Reading an antibody interface with an AbiEi family antitoxin domain

A glutamate near the end of an acidic stretch of helix marks this site, with aspartates, a lysine and some hydrophobic side chains for neighbours. It belongs to the target, a type IV toxin-antitoxin system AbiEi family antitoxin domain-containing protein from Actinomycetes. The binder is an antibody Fv.

Target sequence: MKEEVFVSFRYRRGRKHRNDKLWDIAVEQYGYVTTRDARTIGAGAIDLTKLAHRGQLSRAAHGVYRFDQLPVTARDEFMLAVLWTGSPRAALGHDTALAVYGLCDINPNKIHLVVPKENRIRRSGGEYYVLHHDDLDAEQIGWWEGIPTVAVPTAIDQGIQSGVPSGPLEQAISNARAVGRLTDEQHSRLVRSLEERA

Starting binder: VH: QITLKESGPTLVKPTQTLTLTCTVSGFSLSKGDVNWIRQPPGKALEWLGVIGASGSTDYNAAFMSRLTITKDNSKNQVVLTMNNMDPVDTATYYCARLPPGSVTGPRFYWGQGTLVTVSS VL: DIQMTQSPSSLSASVGDRVTITCKASQDIESDLAWYQQKPGKAPKLLIYDAAFRATGVPDRFSGSGYGTDFTFTISSLQPEDIATYFCQQYDSIPTTFGQGTKLEIK

The predicted pose of the binder on its target:
Amino acid sequence: MKEEVFVSFRYRRGRKHRNDKLWDIAVEQYGYVTTRDARTIGAGAIDLTKLAHRGQLSRAAHGVYRFDQLPVTARDEFMLAVLWTGSPRAALGHDTALAVYGLCDINPNKIHLVVPKENRIRRSGGEYYVLHHDDLDAEQIGWWEGIPTVAVPTAIDQGIQSGVPSGPLEQAISNARAVGRLTDEQHSRLVRSLEERA
Amino acid sequence: QITLKESGPTLVKPTQTLTLTCTVSGFSLSKGDVNWIRQPPGKALEWLGVIGASGSTDYNAAFMSRLTITKDNSKNQVVLTMNNMDPVDTATYYCARLPPGSVTGPRFYWGQGTLVTVSS
Amino acid sequence: DIQMTQSPSSLSASVGDRVTITCKASQDIESDLAWYQQKPGKAPKLLIYDAAFRATGVPDRFSGSGYGTDFTFTISSLQPEDIATYFCQQYDSIPTTFGQGTKLEIK
């Protein structure tokens, strides 16, 4: 009863309701909203704290909150990692990007993130993350299931440079070509780069 | 692929009500927003309003007394209604997806636009 | 509301020239700024987002910079196909607002 009335009533109650605006952001971000998001709609960090106190949000990390009514997925942790950085330019990278694209057998035990070199992240709660500082171009950033993730060629380059074993990297290059995620030029370049590493 | 397409009348008489429909594909209206923006000939774009996933709306204060945005999620349609049209409301009207949030990336999508002329 | 003041309002340049357009926000918008290209009768095309990142498929000659209130858009070497109106958009806060545009013509 409360939930049915809430949904119908919210639609008809209309405009500039801050909870509705936050909800509309969270729907597109795996249920999460940040203090930066609150600012964009004319709210502040205190407004998120108040909603969390009332049980409408759960605090997921420093400055990151979640609407618990929104569906939970296996991908949530990856979006949380990106949002945790506080950087609008953060992306999944390195071993994590190779893993989430599903192009090779790799199982990192931490979530790898790339942020710009100027980003200084001093937040607690990052013990299961690996931060890489690199200034990537727009063509090096892709999207995996709506989560910022380095593009496939960049993920493979990162694996080559960081010493990921050749077996998984050969799988990634071959599979990525087979599914149309590499041009012929990118494929040839990555094969050469991996060979030259050996 | 995300697409948005505006449809409706191209000519409206002063004082009449304009009704435009935006038909979307490539995303669900229950999970994304749709904005209405207009551009008078030779002038800047003006944001009119937005309807979000929840059905919540927000309107530009300059237009809010005569503007209504509604949607039907099952039909993938968003409807703009603007009362009491005047010749100064002559413009190209666009529906657009301008996703909110911290890490949405370059996911700004525009319809082709439809020119609405308001004249006697 | 955040007002976006764009200059110049029109510009003539020769092929190969460097073109610079500016936008000034009435308050701090950090880097929440996009640049668009619009050709007559067409919808706006996104070129630059977050002040400095080129959208996918946008040529390297297009660039953006700035933080806070002052933003710059540059075409490093003007091409004939770059004839268009260019404008900025802030998305730091609702309502999203747009610059009035710069009409770029070839001499």

All structures and binding changes here are computed predictions, not laboratory observations. Numbering runs sequentially along each chain and follows no antibody scheme. Binder residues are marked heavy or light, and all others belong to the target. Each round is made from, and compared with, the parent sequence, meaning the best design so far.

Problem 1. What happens to affinity for the target when heavy D33S + A53Y is introduced?

Solution. Predicted affinity falls. In CDR-H1, heavy Ser33 removes a negative charge close to target Glu28 but hardly reaches that residue. In CDR-H2, heavy Tyr53 keeps the alanine's contacts with Asp24 and Val27 and adds Trp23, while heavy Lys31 loses Val27. The ring may be awkward beside the helix, but neither replacement can be blamed alone.

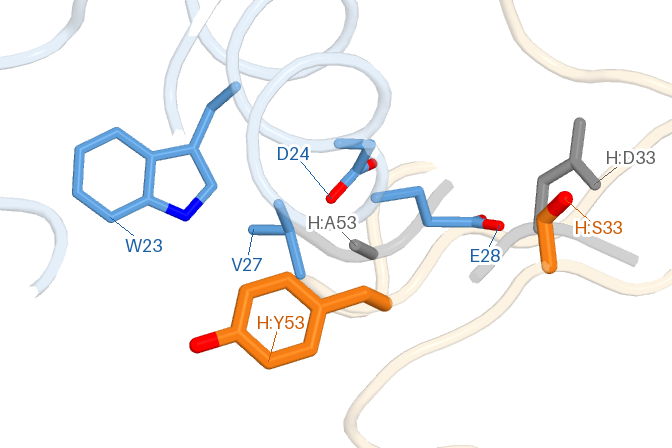
Heavy D33S + A53Y, with old side chains gray, new ones orange, and target Trp23, Asp24, Val27 and Glu28 blue. Dashes in these pictures mark polar contacts in a single prediction; the text follows the consensus of the predictions, so the two can differ.

Problem 2. Does heavy T57F cost us anything in binding?

Solution. There is no cost; modelled binding holds. Heavy Thr57 in CDR-H2 has no lasting contact, whereas phenylalanine rests against target Gly14 and Arg15. This extra contact brings no evident benefit, and the parent sequence stays.

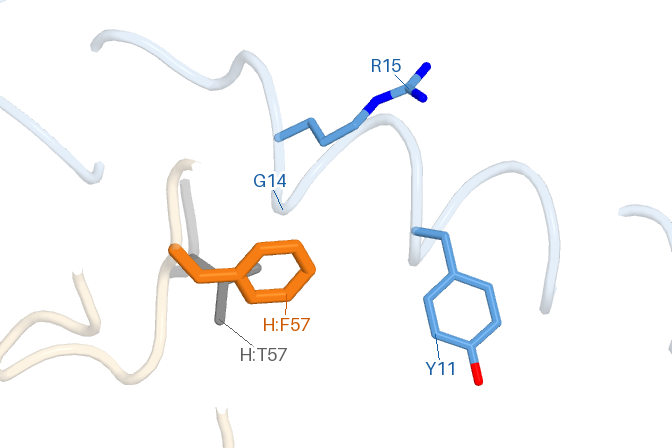
Heavy T57F with target Tyr11, Gly14 and Arg15.

Problem 3. Should heavy D58L be considered a downgrade from the parent sequence?

Solution. Yes, a large predicted downgrade. Heavy Asp58 in CDR-H2 forms a salt bridge with target Lys21, and with leucine the binder cannot be placed reliably. Leucine has no charge to offer the lysine, which probably explains the loss.

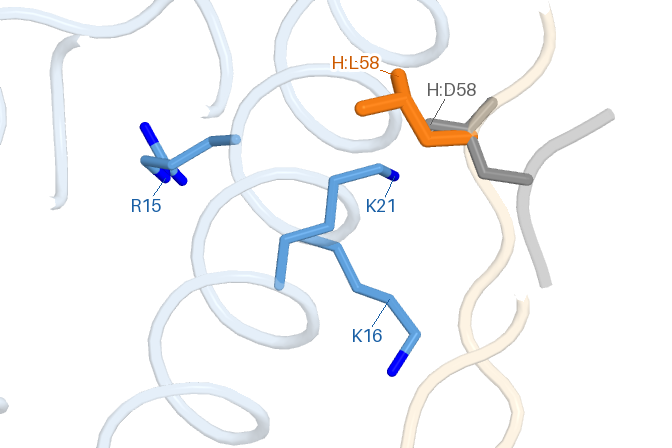
Heavy D58L with target Arg15, Lys16 and Lys21.

Problem 4. What happens to affinity when heavy D33H is introduced?

Solution. Predicted affinity rises. Heavy Asp33 holds its negative charge near target Glu28, whereas histidine hydrogen-bonds to that glutamate through both side chain and backbone. Turning repulsion into attraction is the likely gain. Nearby, heavy Pro100 shifts from Ile25 to Glu28, heavy Val103 trades Leu83 for Trp143, and heavy Asp58 settles against Lys21. The replacement enters the parent sequence.

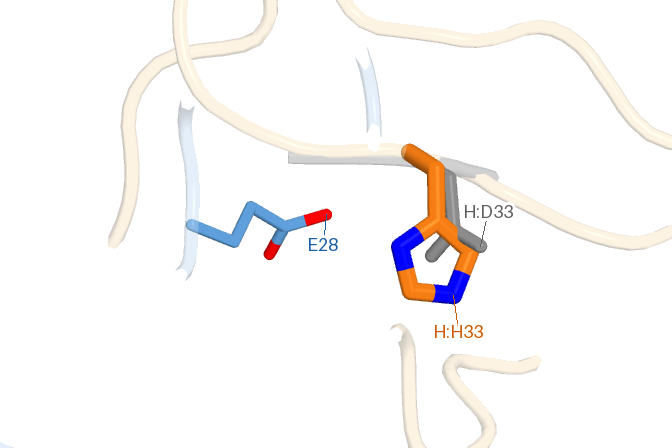
Heavy D33H with target Glu28.

Problem 5. Does light Y91N cost us any binding?

Solution. No, computed binding is about the same. Light Tyr91 in CDR-L3 only grazes target Thr40, and asparagine finds no steady partner. Gains elsewhere, including a salt bridge from light Asp50 to Arg89, may offset contacts lost at Gln29 and Thr40. The parent sequence keeps its tyrosine.

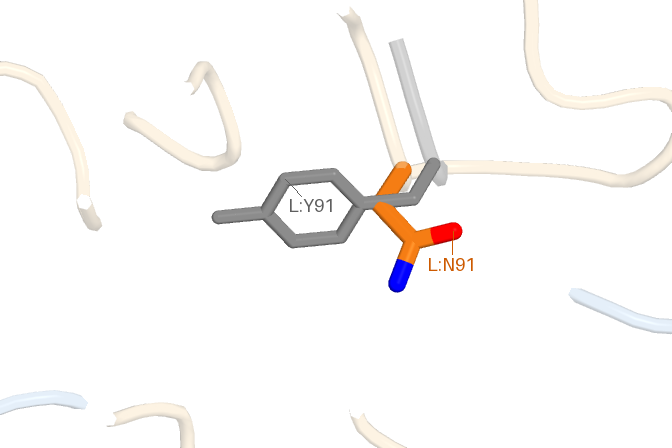
Light Y91N, with no target residue near enough to draw.

Problem 6. We would like to know whether heavy A53W is a downgrade.

Solution. Yes, the prediction is a severe downgrade. The methyl group of heavy Ala53 lies against target Val27, and the tryptophan variant yields no trustworthy complex. There is probably too little room against the helix for so large a ring.

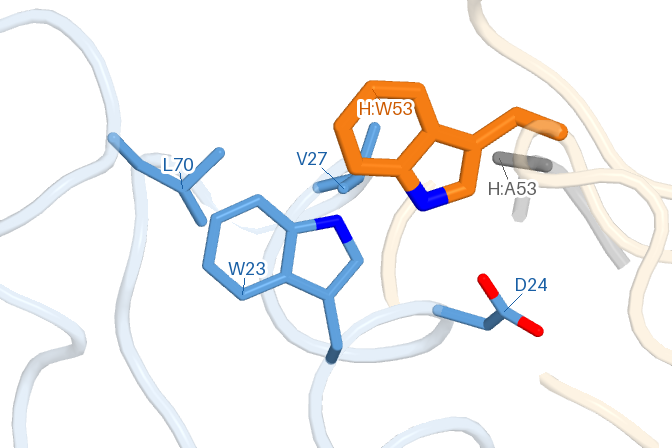
Heavy A53W laid onto the earlier design's pose, with target Trp23, Asp24, Val27 and Leu70.

Problem 7. How does affinity respond to heavy S102L?

Solution. Predicted affinity falls sharply. Heavy Ser102 in CDR-H3 hydrogen-bonds to target Thr34 and Asp37 through its hydroxyl, and to Gln29, Arg36 and Asp37 through its backbone. Leucine exchanges all this for contact with Pro148. Heavy Pro100 also loses Glu28, and heavy Val103 loses Gln29 and Trp143. A purely hydrocarbon side chain seems unable to hold the loop in this polar setting.

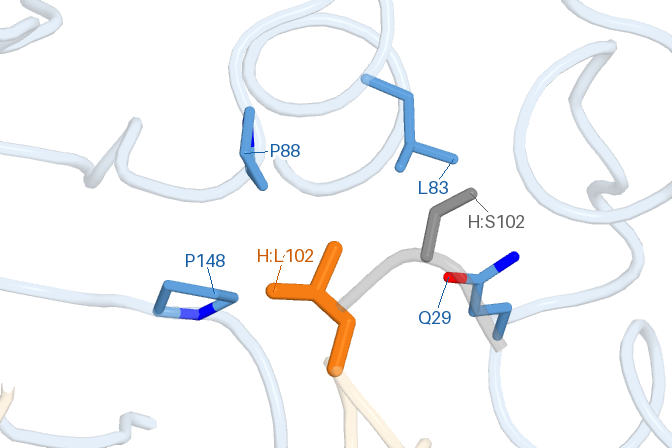
Heavy S102L, with the old binder laid onto the new pose, beside target Gln29, Leu83, Pro88 and Pro148.

Problem 8. Does heavy G32P cost us anything in binding?

Solution. Yes, much of the predicted binding is lost. Heavy Gly32 in CDR-H1 scarcely meets target Glu28, yet proline leaves the binding arrangement uncertain. Direct contacts do not explain this. Glycine allows backbone angles that other residues disfavor, and the loop may need them.

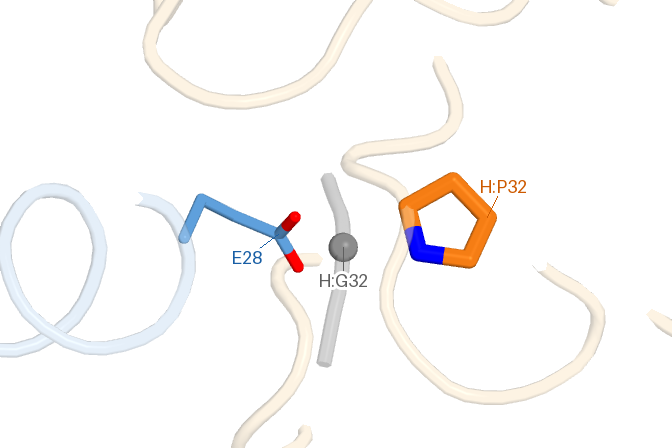
Heavy G32P with target Glu28.

Problem 9. Is heavy A53P a downgrade from the parent sequence?

Solution. No, it is a predicted upgrade. Where heavy Ala53 touches target Val27, proline fits against both Val27 and Asp24. Heavy His33 now also presses on Asp24 and Glu28, and heavy Ser56 gains a hydrogen bond to Asp24. The compact ring plausibly fills a shallow space while steadying CDR-H2. This replacement is carried forward.

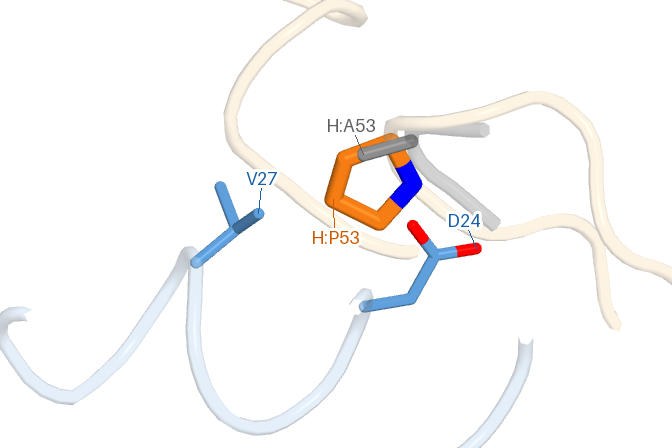
Heavy A53P with target Asp24 and Val27.

Problem 10. What happens to affinity with light F53R?

Solution. Modelled affinity holds steady. Light Phe53 in CDR-L2 lies against target Arg89 and Ala138. Arginine contacts Arg89 and Ile141 and hydrogen-bonds to the Arg89 backbone, but it also brings positive charges together. These effects may cancel, and phenylalanine stays.

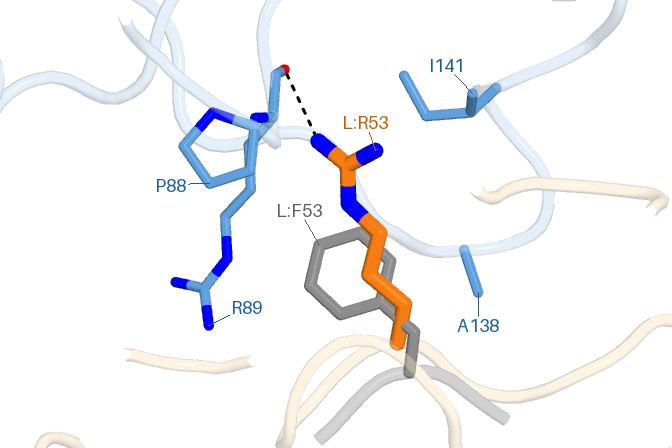
Light F53R with target Pro88, Arg89, Ala138 and Ile141.

Problem 11. Does heavy P53I + R97K cost us any binding?

Solution. Yes, the predicted loss is large. In the parent sequence, heavy Pro53 meets target Asp24 and Val27, and heavy Arg97 in CDR-H3 forms a salt bridge with Glu28. The variant has no dependable placement. Branched isoleucine may crowd the helix, or lysine may lack arginine's reach and hydrogen-bonding geometry; this round cannot separate the two.

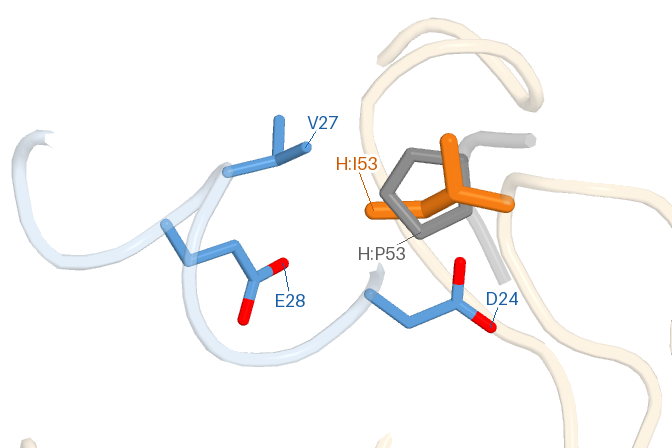
Heavy P53I with target Asp24, Val27 and Glu28.

Problem 12. Should heavy G32S count as a downgrade?

Solution. Yes, a predicted downgrade. Like glycine, heavy Ser32 only brushes target Glu28. Its neighbours change more: heavy Arg97 loses its salt bridge to Glu28, and heavy His33 and heavy Pro100 no longer nestle against that residue. Together with the proline result, this suggests that a side chain here disturbs the arrangement around the glutamate.

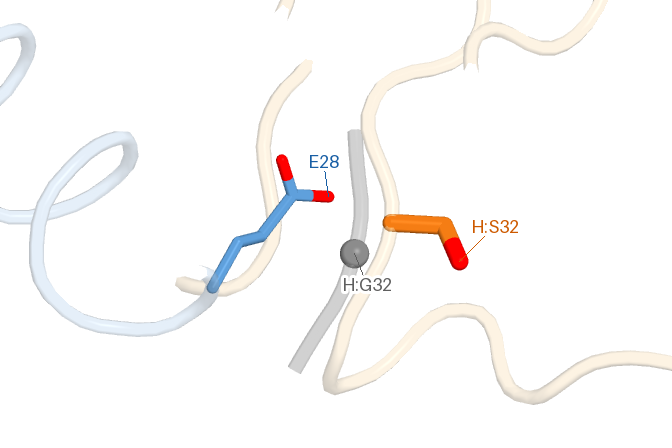
Heavy G32S with target Glu28.

Problem 13. What happens to affinity when heavy S102Y is introduced?

Solution. Predicted affinity holds about steady. Tyrosine gives up the serine's bonds to target Gln29 and Thr34 but keeps a backbone hydrogen bond to Asp37. Its ring lies along Arg36, Leu83 and Pro88, and its hydroxyl reaches the backbone of Gly86 and Ser87. Set beside leucine, this suggests that hydrogen bonding matters more here than size. The parent sequence retains serine.

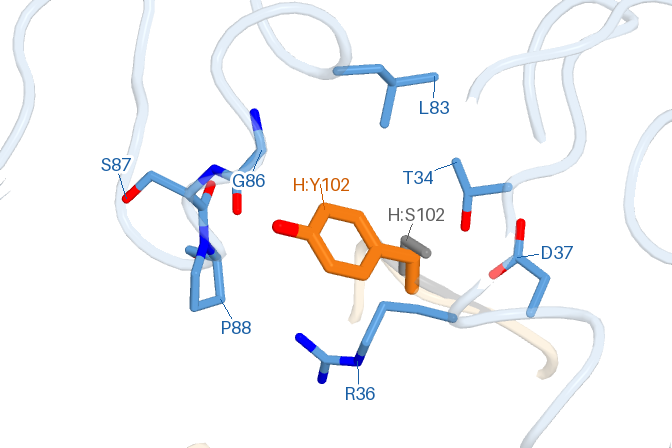
Heavy S102Y with target Thr34, Arg36, Asp37, Leu83, Gly86, Ser87 and Pro88.

Problem 14. Does heavy P106G + light A52E cost us anything in binding?

Solution. No, it is predicted to gain binding. In CDR-L2, light Ala52 has no regular partner, whereas glutamate lies against target Arg89 and forms a salt bridge with it. In CDR-H3, heavy Gly106 gives up the proline's contact with Trp143. Elsewhere, heavy Pro100 regains Ile25 and heavy Ser56 meets Lys21. The new charge pair is a plausible cause, but a more flexible loop could also contribute, and neither replacement is tested alone. Both join the parent sequence.

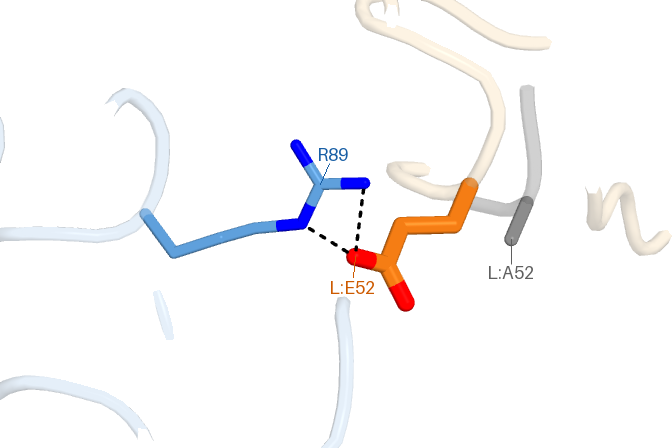
Light A52E with target Arg89.

Problem 15. We would like to know whether heavy R97Y is a downgrade.

Solution. Yes, a steep predicted downgrade. Heavy Arg97 pairs with target Glu28, and with tyrosine no convincing bound structure emerges. A neutral ring cannot balance the glutamate's charge, and its shape may also fit poorly.

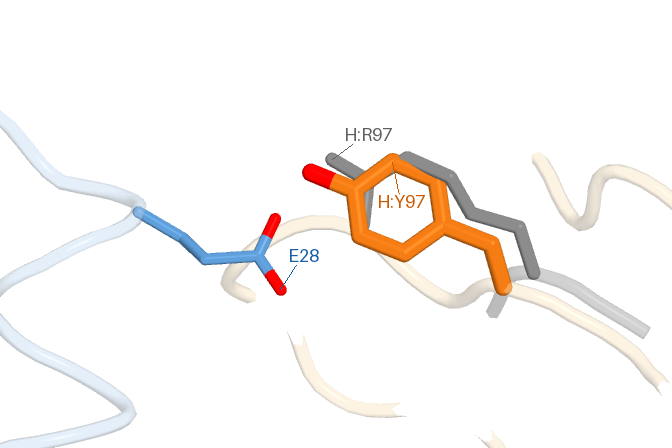
Heavy R97Y laid onto the earlier design's pose, with target Glu28.

Problem 16. How does affinity respond to heavy P100T?

Solution. Computed affinity falls. Heavy Pro100 in CDR-H3 sits against target Ile25 and Glu28, and threonine swaps that fit for a hydrogen bond to Glu28. The bond apparently does not repay the loss of proline's nonpolar surface or its rigidity.

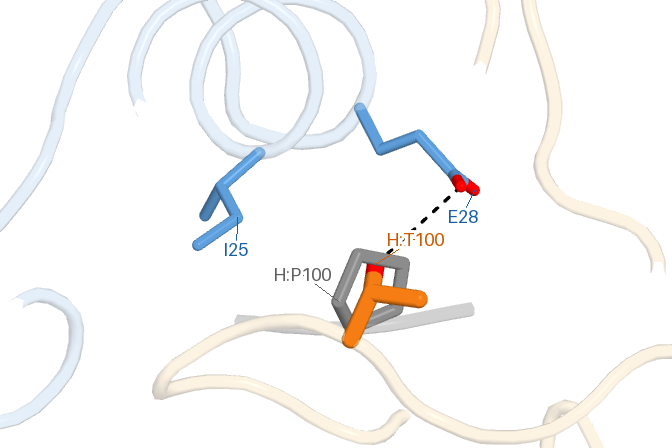
Heavy P100T with target Ile25 and Glu28.

Problem 17. Does heavy V103E cost us any binding?

Solution. Yes, binding is expected to weaken. Heavy Val103 in CDR-H3 tucks among target Met79, Trp143 and Pro148, while glutamate only skims Gln29, Trp143 and Pro148. A carboxylate is costly to remove from water, so it probably cannot settle into this hydrophobic patch.

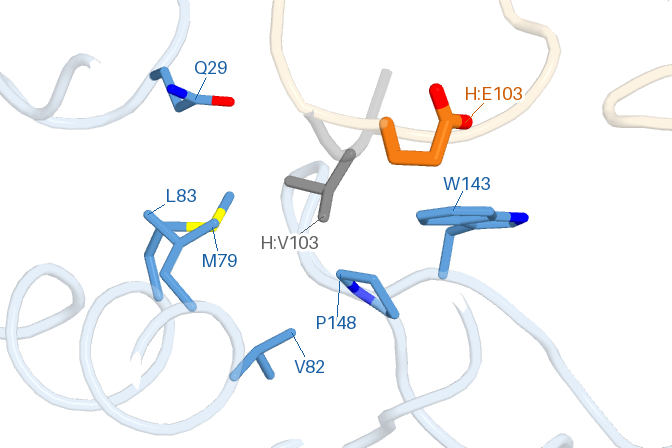
Heavy V103E with target Gln29, Met79, Val82, Leu83, Trp143 and Pro148.

The best design overall is the parent sequence established in round 14, carrying heavy D33H + A53P + P106G and light A52E. Its predicted binding is far better than that of the starting binder, and its interface is modelled with confidence.

Final binder: VH: QITLKESGPTLVKPTQTLTLTCTVSGFSLSKGHVNWIRQPPGKALEWLGVIGPSGSTDYNAAFMSRLTITKDNSKNQVVLTMNNMDPVDTATYYCARLPPGSVTGGRFYWGQGTLVTVSS VL: DIQMTQSPSSLSASVGDRVTITCKASQDIESDLAWYQQKPGKAPKLLIYDAEFRATGVPDRFSGSGYGTDFTFTISSLQPEDIATYFCQQYDSIPTTFGQGTKLEIK

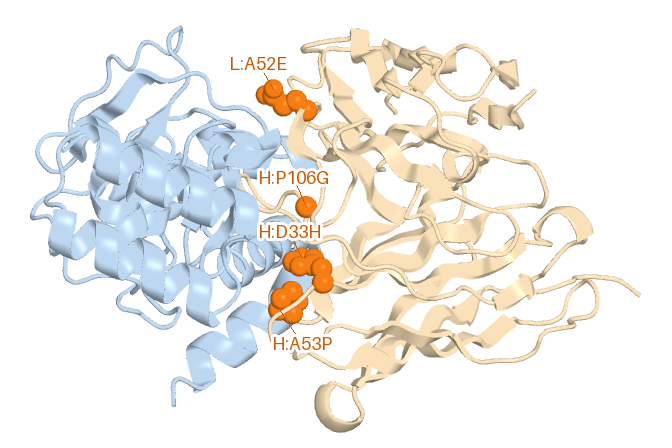
The whole final complex, with the target pale blue, the binder pale orange, and side chains that differ from the start as orange spheres.

The predictions favor a binder built around target Glu28, with a hydrogen-bonding histidine at heavy 33, arginine at heavy 97 and proline at heavy 100, apparently supported by glycine at heavy 32. Along the same helix, they favor a compact proline at heavy 53 against Asp24 and Val27, and an acid at heavy 58 for Lys21. Heavy Ser54 and heavy Ser56 add hydrogen bonds to Asp24, though neither is varied. In CDR-H3, heavy 102 does best with a hydroxyl, from serine or tyrosine, and heavy 103 with a nonpolar side chain for Met79, Trp143 and Pro148.

On the light chain, the favored design matches charges. Light Glu30, light Asp32 and light Asp92 face the patch formed by Arg36 and Arg39, and light Arg54 meets Glu139, although no round tests these pairs. Light Glu52 pairs with Arg89 and is favored in company with heavy Gly106. Heavy 57, light 53 and light 91 tolerate the replacements tried without benefiting.

The predictions argue against an acid at heavy 33 or heavy 103, a bulky ring at heavy 53, leucine at heavy 102, and giving up heavy Gly32, heavy Pro100 or the salt bridges to Lys21 and Glu28.